Stepwise changes to a minibinder against a bacterial glyoxalase

The target was a bacterial glyoxalase.

Target sequence: MKVQDSYPVVVTNKLAECRDFYTRQLGFQVVFEASWFVYMASGGDHPFGIAFMTSNHPSQPPGPEAFNGKGMFLTLQVTDAAVEFEQLKKAGVSIAYSLKDEPWGQRRFGILDPAGMWVDVVQQIEPVPGFWDQYTSQ

Starting minibinder: SLRREREERRLYASFTYLLEESRDPDIREIVRSMQRNFEKLRDPEARRRFVRHAMKFLTEFERQLQ

Co-folded model of the target and the binder:
């Protein structure tokens, strides 16, 4: 399979709320929207696409129910997680997981989008020295 | 720049072609939304990102007509 492009589609009835959240708080850009579908592109040097779609539209693949917030999350890698954390806090965005330096090499925090998807905001940092040795010793 | 102007001309050409030739109401609604959203953009970087992402969909919609 030679993939030409890819983007996740989140099934939700909260299209306007998700559009506003991603554009106003996360700097995404609406490429197009319809009554059943919103496609947005991330900002920055490595843009990617994400879409939101209502349930029961004829173009929807058979099977997916509305997203229930489980089994999936979105990772946004950023240059400075602390700056993003303070900005989102000041904007009144609810923090689901407070900013922390993780021993495997991430400074990160978590928020929830209006569809209930966990959004993990991550800055790569140096791991705690030796942390990975316990997984590669042989 | 001349490259950005050329890319934007391709975008507008795709809008025109699809609105003239497509009979799919979903494609037409999408293309009209793209037009409205692009007309609001003033920042050159935002316009470049828009063109990149929009052309992926427009190219596929055009292929479906052939």

All structures and effects described here came from a structure prediction model rather than measurement, and may not reflect real binding.

The first step changed binder isoleucine 30 to threonine, in helix 2, where the isoleucine lay against target Phe32. The predicted effect was negative. The model could no longer place the binder with confidence, perhaps because a smaller, more polar side chain covered the aromatic ring poorly.

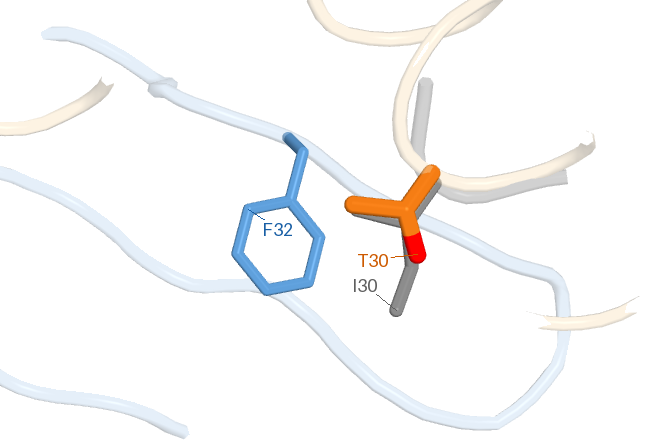
Isoleucine 30 to threonine beside target Phe32, with the old side chain gray, the new one orange and the target blue. The close-ups each come from a single predicted structure, whose polar contacts are dashed; the text counts only contacts that most of the models share.

The starting design, still the parent, next had methionine 34 changed to arginine and leucine 41 to isoleucine. Met34, in helix 2, rested on target Val31 and Phe32, while Leu41, in a loop, grazed target Gln29. The pair was predicted to be severely damaging, and no reliable binding arrangement emerged. A charge on that hydrophobic patch seemed the likelier cause, although the changes were not separated.

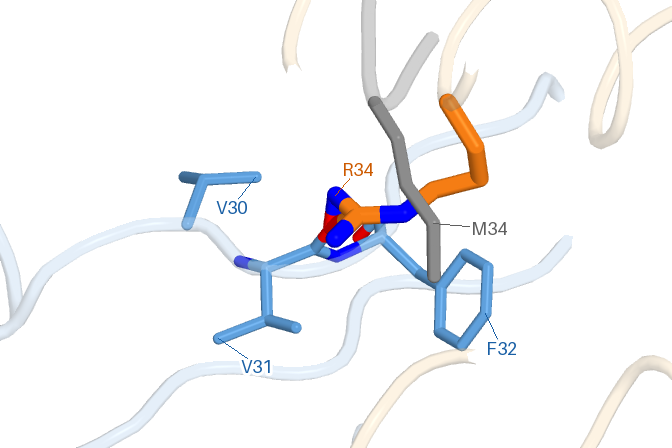
Methionine 34 to arginine, with target Val30, Val31 and Phe32.

In helix 3, alanine 54 was changed to histidine and lysine 56 to arginine. The alanine had just reached target Val31, and the lysine formed a salt bridge with target Asp5. This step was expected to hurt badly, and the binder's placement became uncertain. Arginine preserved the charge, so crowding by the histidine was a plausible, unproven explanation.

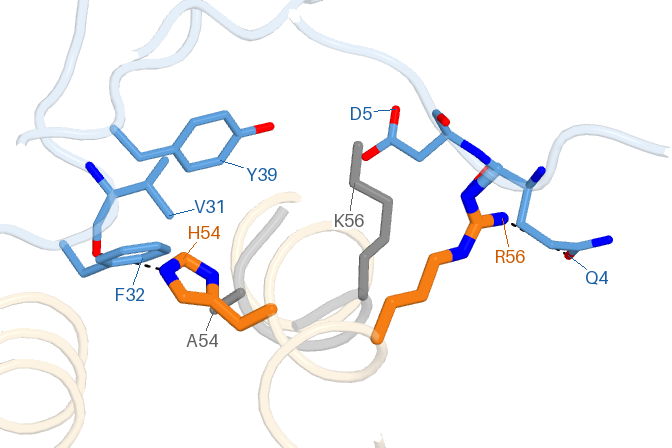
Lysine 56 to arginine and alanine 54 to histidine, with target Gln4, Asp5, Val31, Phe32 and Tyr39.

Earlier in that helix, alanine 46 was changed to serine and arginine 49 to isoleucine. Ala46 made a backbone hydrogen bond with target Gln29, and Arg49 leaned on target Gly43. The combination was predicted to be advantageous and became the parent. Ser46 kept the bond, Ile49 settled against target Pro47, and binder Asn37 gained contact with target Val30. A compact hydrophobic group may have suited the proline ring, but the serine could also have contributed.

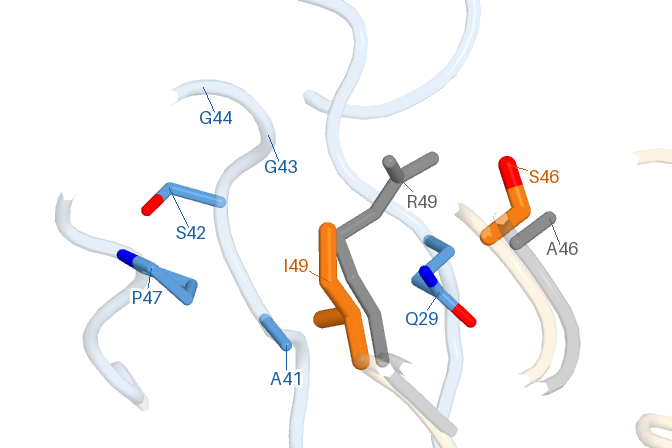
Arginine 49 to isoleucine and alanine 46 to serine, near target Gln29, Gly43 and Pro47.

The next step changed serine 33 to phenylalanine and histidine 53 to isoleucine. Ser33 touched target Phe32 and hydrogen bonded to the backbone of target Glu33, while His53 contacted target Tyr39, Ala41 and Phe48 and hydrogen bonded to the tyrosine. The predicted effect was strongly negative, with no dependable model of the complex. Neither new side chain could make those hydrogen bonds, and either loss might have mattered.

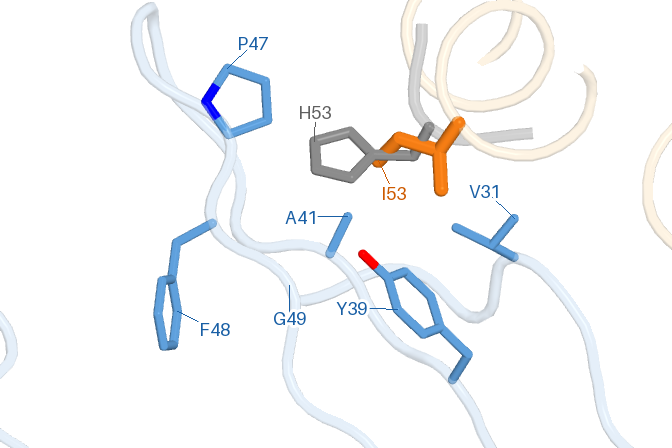
Histidine 53 to isoleucine, near target Val31, Tyr39, Ala41 and Phe48.

Aspartate 26 was then changed to phenylalanine and isoleucine 49 to methionine. These residues sat against target Trp36 and Pro47, respectively. Together the changes were expected to hurt considerably. Both replacements kept those partners, and binder His53 gained target Val31, while binder Glu29 lost Trp36. Such modest shifts did not explain so large an effect.

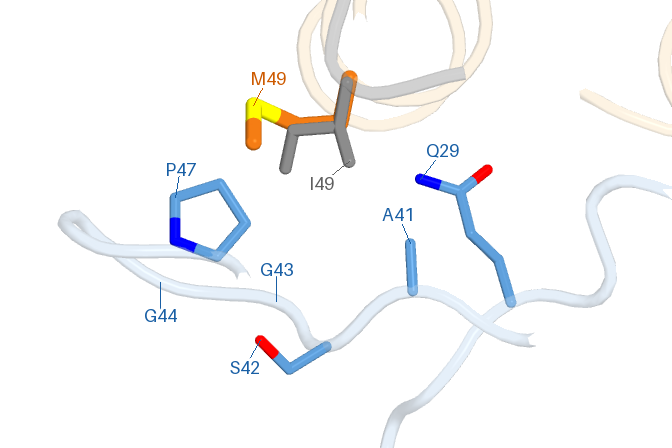
Isoleucine 49 to methionine, near target Gln29, Gly43 and Pro47.

Another step changed serine 33 to valine and glutamate 45 to lysine. The serine held the backbone of target Glu33, whereas the glutamate only brushed target Gly44. This pair was predicted to be damaging. Lys45 formed a salt bridge with target Asp45, but Val33 hardly reached Glu33, and binder Asp26 and Glu29 both left target Trp36. Despite a few gains elsewhere, losing the serine hydroxyl may have unsettled helix 2.

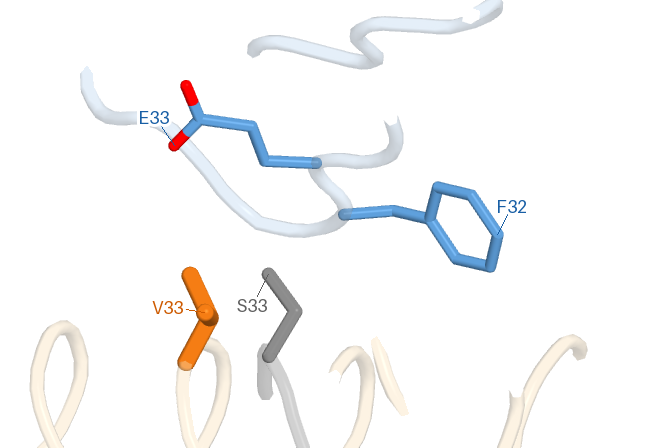
Serine 33 to valine, with target Phe32 and Glu33.

Phenylalanine 57 was changed to histidine on its own. Its ring projected from helix 3 among target Tyr7, Phe32 and Tyr39. The predicted effect was negative. Histidine touched the same residues, but binder Glu29 lost target Trp36 and binder Asn37 lost target Val30. The aromatic cluster probably preferred a fully nonpolar ring.

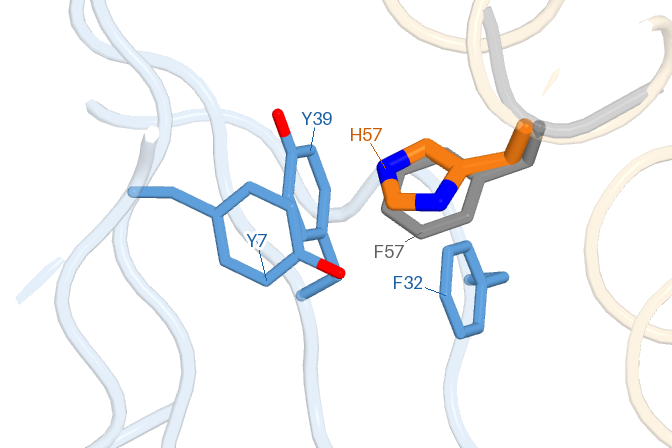
Phenylalanine 57 to histidine, with target Tyr7, Phe32 and Tyr39.

The following step changed phenylalanine 57 to tyrosine, within that cluster, and aspartate 26 to asparagine, beside target Trp36. It was predicted to be highly damaging. Asn26 stayed on Trp36 and Tyr57 added a hydrogen bond to target Tyr7, but binder Asn37 lost its bond to the target Val31 backbone. Accommodating the hydroxyl may have shifted the binder, though an effect of Asn26 could not be excluded.

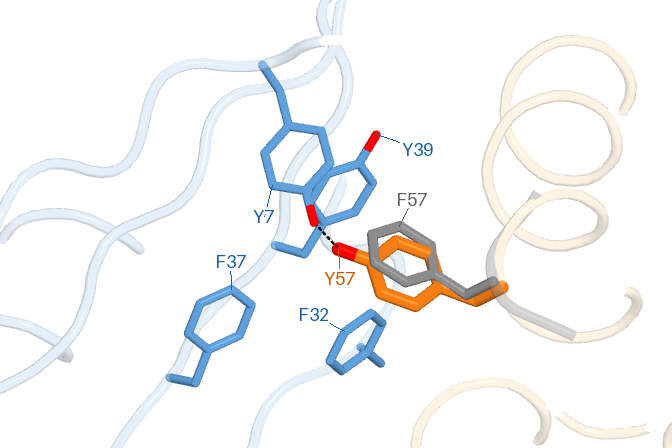
Phenylalanine 57 to tyrosine, with target Tyr7, Phe32, Phe37 and Tyr39.

Isoleucine 30 was next changed to phenylalanine and arginine 52 to tryptophan. The isoleucine lay on target Phe32, and the arginine skimmed target Pro47. The pair was predicted to be tolerated, with no clear gain, so the parent stayed. Phe30 reached target Phe32, Trp36 and Phe37, while Trp52 found no lasting partner. Binder Asp26 and Glu29 lost Trp36, suggesting that the larger ring traded one set of contacts for another.

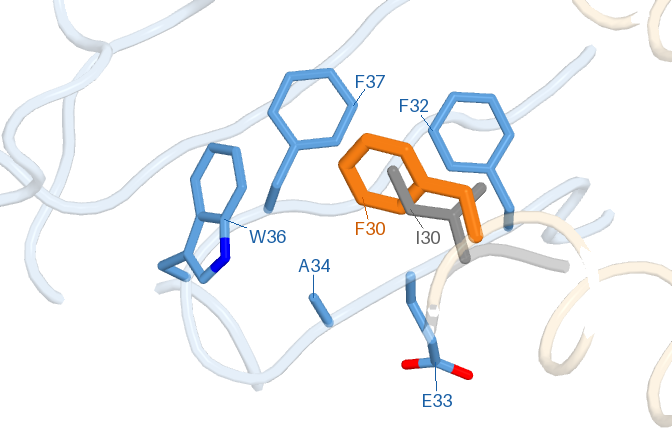
Isoleucine 30 to phenylalanine, near target Phe32, Trp36 and Phe37.

Isoleucine 30 to phenylalanine was also combined with serine 33 to phenylalanine. Both original residues touched target Phe32, and the serine bonded to the target Glu33 backbone. This was expected to hurt severely, and the model found no convincing placement. Since Phe30 had been tolerated in the preceding pair, suspicion fell on Phe33, which was bulky and lacked the hydroxyl.

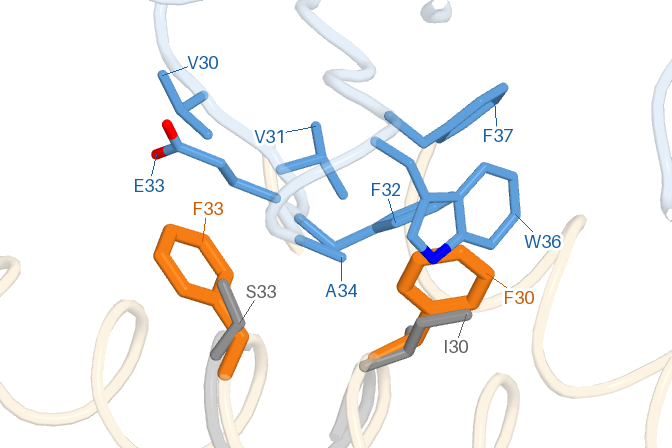
Serine 33 and isoleucine 30 each to phenylalanine, near target Phe32, Glu33 and Trp36.

Aspartate 26, in helix 2 against target Trp36, was then changed to histidine alone. The predicted effect was about neutral, and the change was not kept. His26 only grazed the tryptophan, and binder His53 gained target Pro47 while losing target Phe48 and its bond to target Tyr39. The aspartate was apparently not essential.

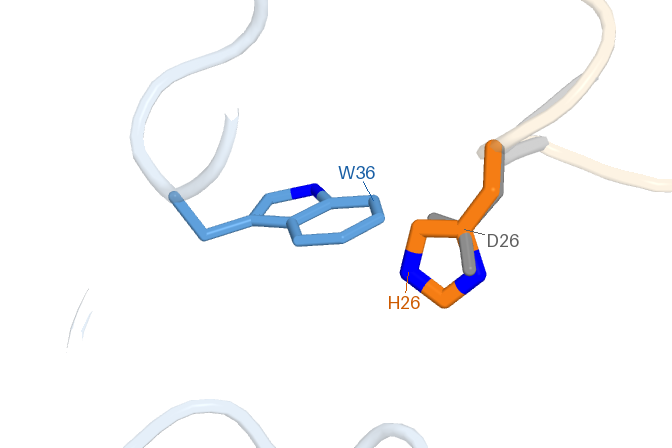
Aspartate 26 to histidine, with target Trp36.

Changing methionine 34 to alanine shortened a side chain that spanned target Val31 and Phe32. The predicted effect was strongly negative. Ala34 reached only Phe32, binder Ser33 lost that ring, and binder Asn37 lost its bond to the Val31 backbone. As with arginine here, the likely problem was the loss of well-fitted hydrophobic bulk.

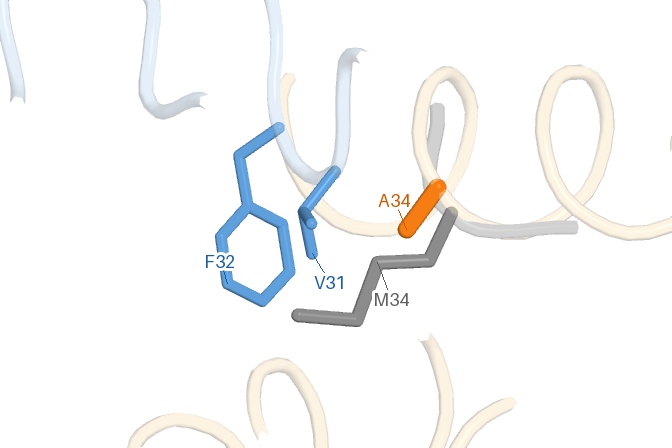
Methionine 34 to alanine, with target Val31 and Phe32.

The next step changed asparagine 37 to isoleucine and glutamate 60 to arginine. Asn37, in helix 2, touched target Val30 and bonded to the Val31 backbone, while Glu60, in helix 3, had no consistent contact. The pair was expected to help and was adopted as the parent. Ile37 gave up the bond but lay against target Val30 and Phe32, and Arg60 lightly touched target Asp5 and Tyr7. Better hydrophobic cover, a positive charge near Asp5, or both could have been responsible.

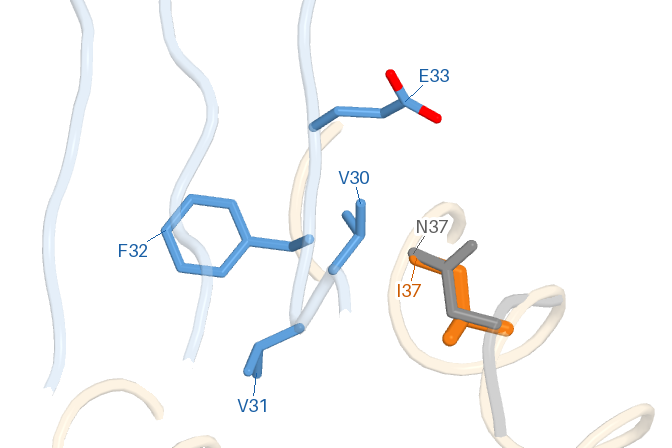
Asparagine 37 to isoleucine, with target Val30, Val31, Phe32 and Glu33.

In this parent, glutamate 29 was changed to aspartate and isoleucine 30 to glutamate. Glu29 touched target Ala34 and bonded to the target Ser35 backbone, and Ile30 contacted target Phe32 and Trp36. The step was predicted to be damaging. Asp29 lost both partners and Glu30 kept only Phe32, while contacts in helix 3 rearranged. The aspartate was probably too short, and the glutamate too polar for its aromatic neighbours.

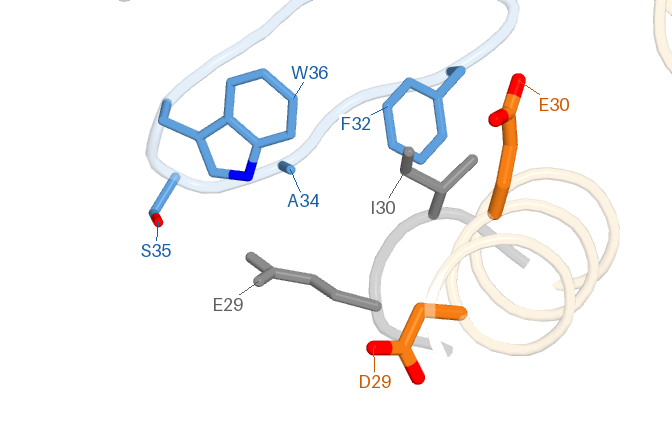
Glutamate 29 to aspartate and isoleucine 30 to glutamate, with target Phe32, Ala34, Ser35 and Trp36.

Serine 22, a loop residue with no regular target contact, was changed to threonine. This was predicted to be tolerated without benefit, and the parent remained. The threonine also stayed clear of the target, which presumably explained the indifference.

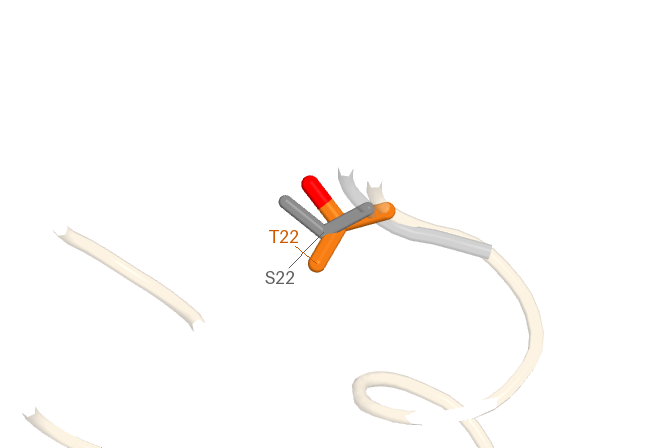
Serine 22 to threonine, with no target residue close enough to draw.

Aspartate 26 was then changed to glutamate and isoleucine 49 to histidine. Asp26 now touched target Trp36 and hydrogen bonded to target His57, and Ile49 lay on target Gln29 and Pro47. These changes were expected to hurt greatly. Glu26 kept both interactions, while His49 left Gln29, retained Pro47 and bonded to the target Ser42 backbone. The contacts offered no clear explanation, though methionine had also fared poorly in place of Ile49, likewise paired with a change at 26.

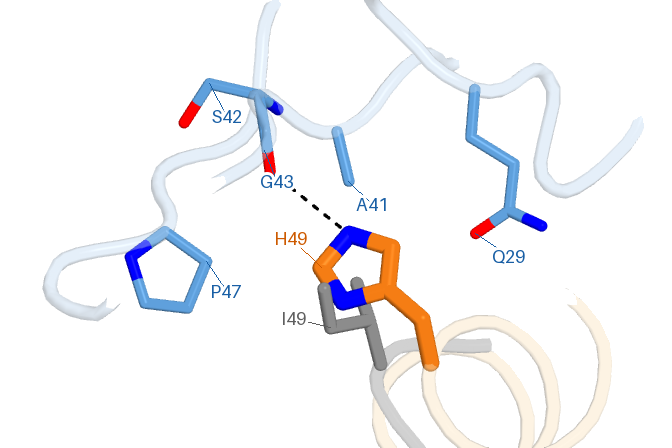
Isoleucine 49 to histidine, near target Gln29, Ser42 and Pro47.

Histidine 53 was changed to glutamate. The histidine contacted target Val31, Tyr39, Ala41 and Phe48 and hydrogen bonded to the tyrosine. The change was predicted to be advantageous and was kept. Glu53 lost some packing but retained Val31, Ala41 and the bond to Tyr39. A carboxylate may have been a better acceptor for the tyrosine hydroxyl, a role the isoleucine tried earlier could not fill.

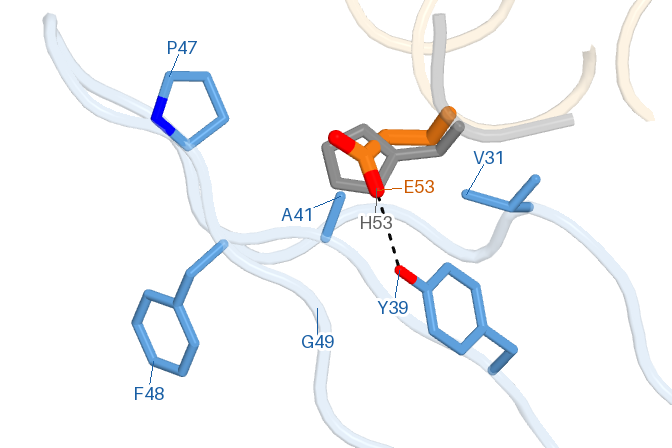
Histidine 53 to glutamate, near target Val31, Tyr39, Ala41 and Phe48.

This design was the best overall, with a confidently modelled interface and a large predicted improvement over the start. It carried Ile37, Ser46, Ile49, Glu53 and Arg60.

Final minibinder: SLRREREERRLYASFTYLLEESRDPDIREIVRSMQRIFEKLRDPESRRIFVREAMKFLTRFERQLQ

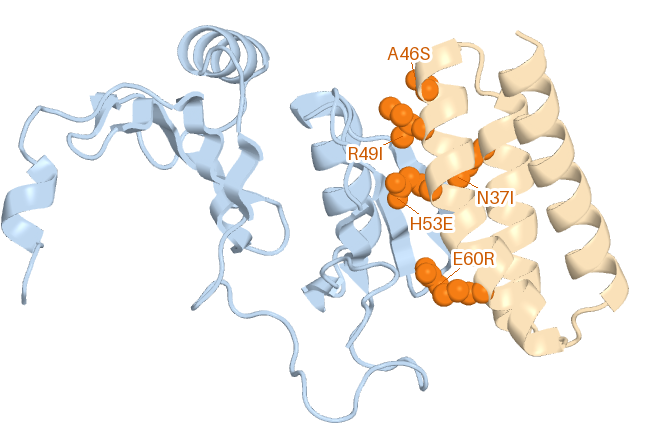
The final complex, with the target pale blue, the binder pale orange and the changed side chains as orange spheres.

The predictions favored hydrophobic cover of target Val30, Val31 and Phe32 by binder Ile30, Met34, Ile37 and Phe50, with binder Phe57 among the target's aromatic rings and Ile49 against target Pro47. Around these they favored specific polar partners: binder Glu29 and Ser33 for the target backbone at Ser35 and Glu33, binder Glu53 for target Tyr39, and binder Lys56 and Arg60, both salt bridged to target Asp5 in the final model. They disfavored polar groups at binder positions 30 and 57, shrinking Met34 and, on the evidence of paired changes, putting a charge at 34 or a hydrophobic side chain at 33. An added hydrogen bond or salt bridge was not in itself enough to improve predicted binding.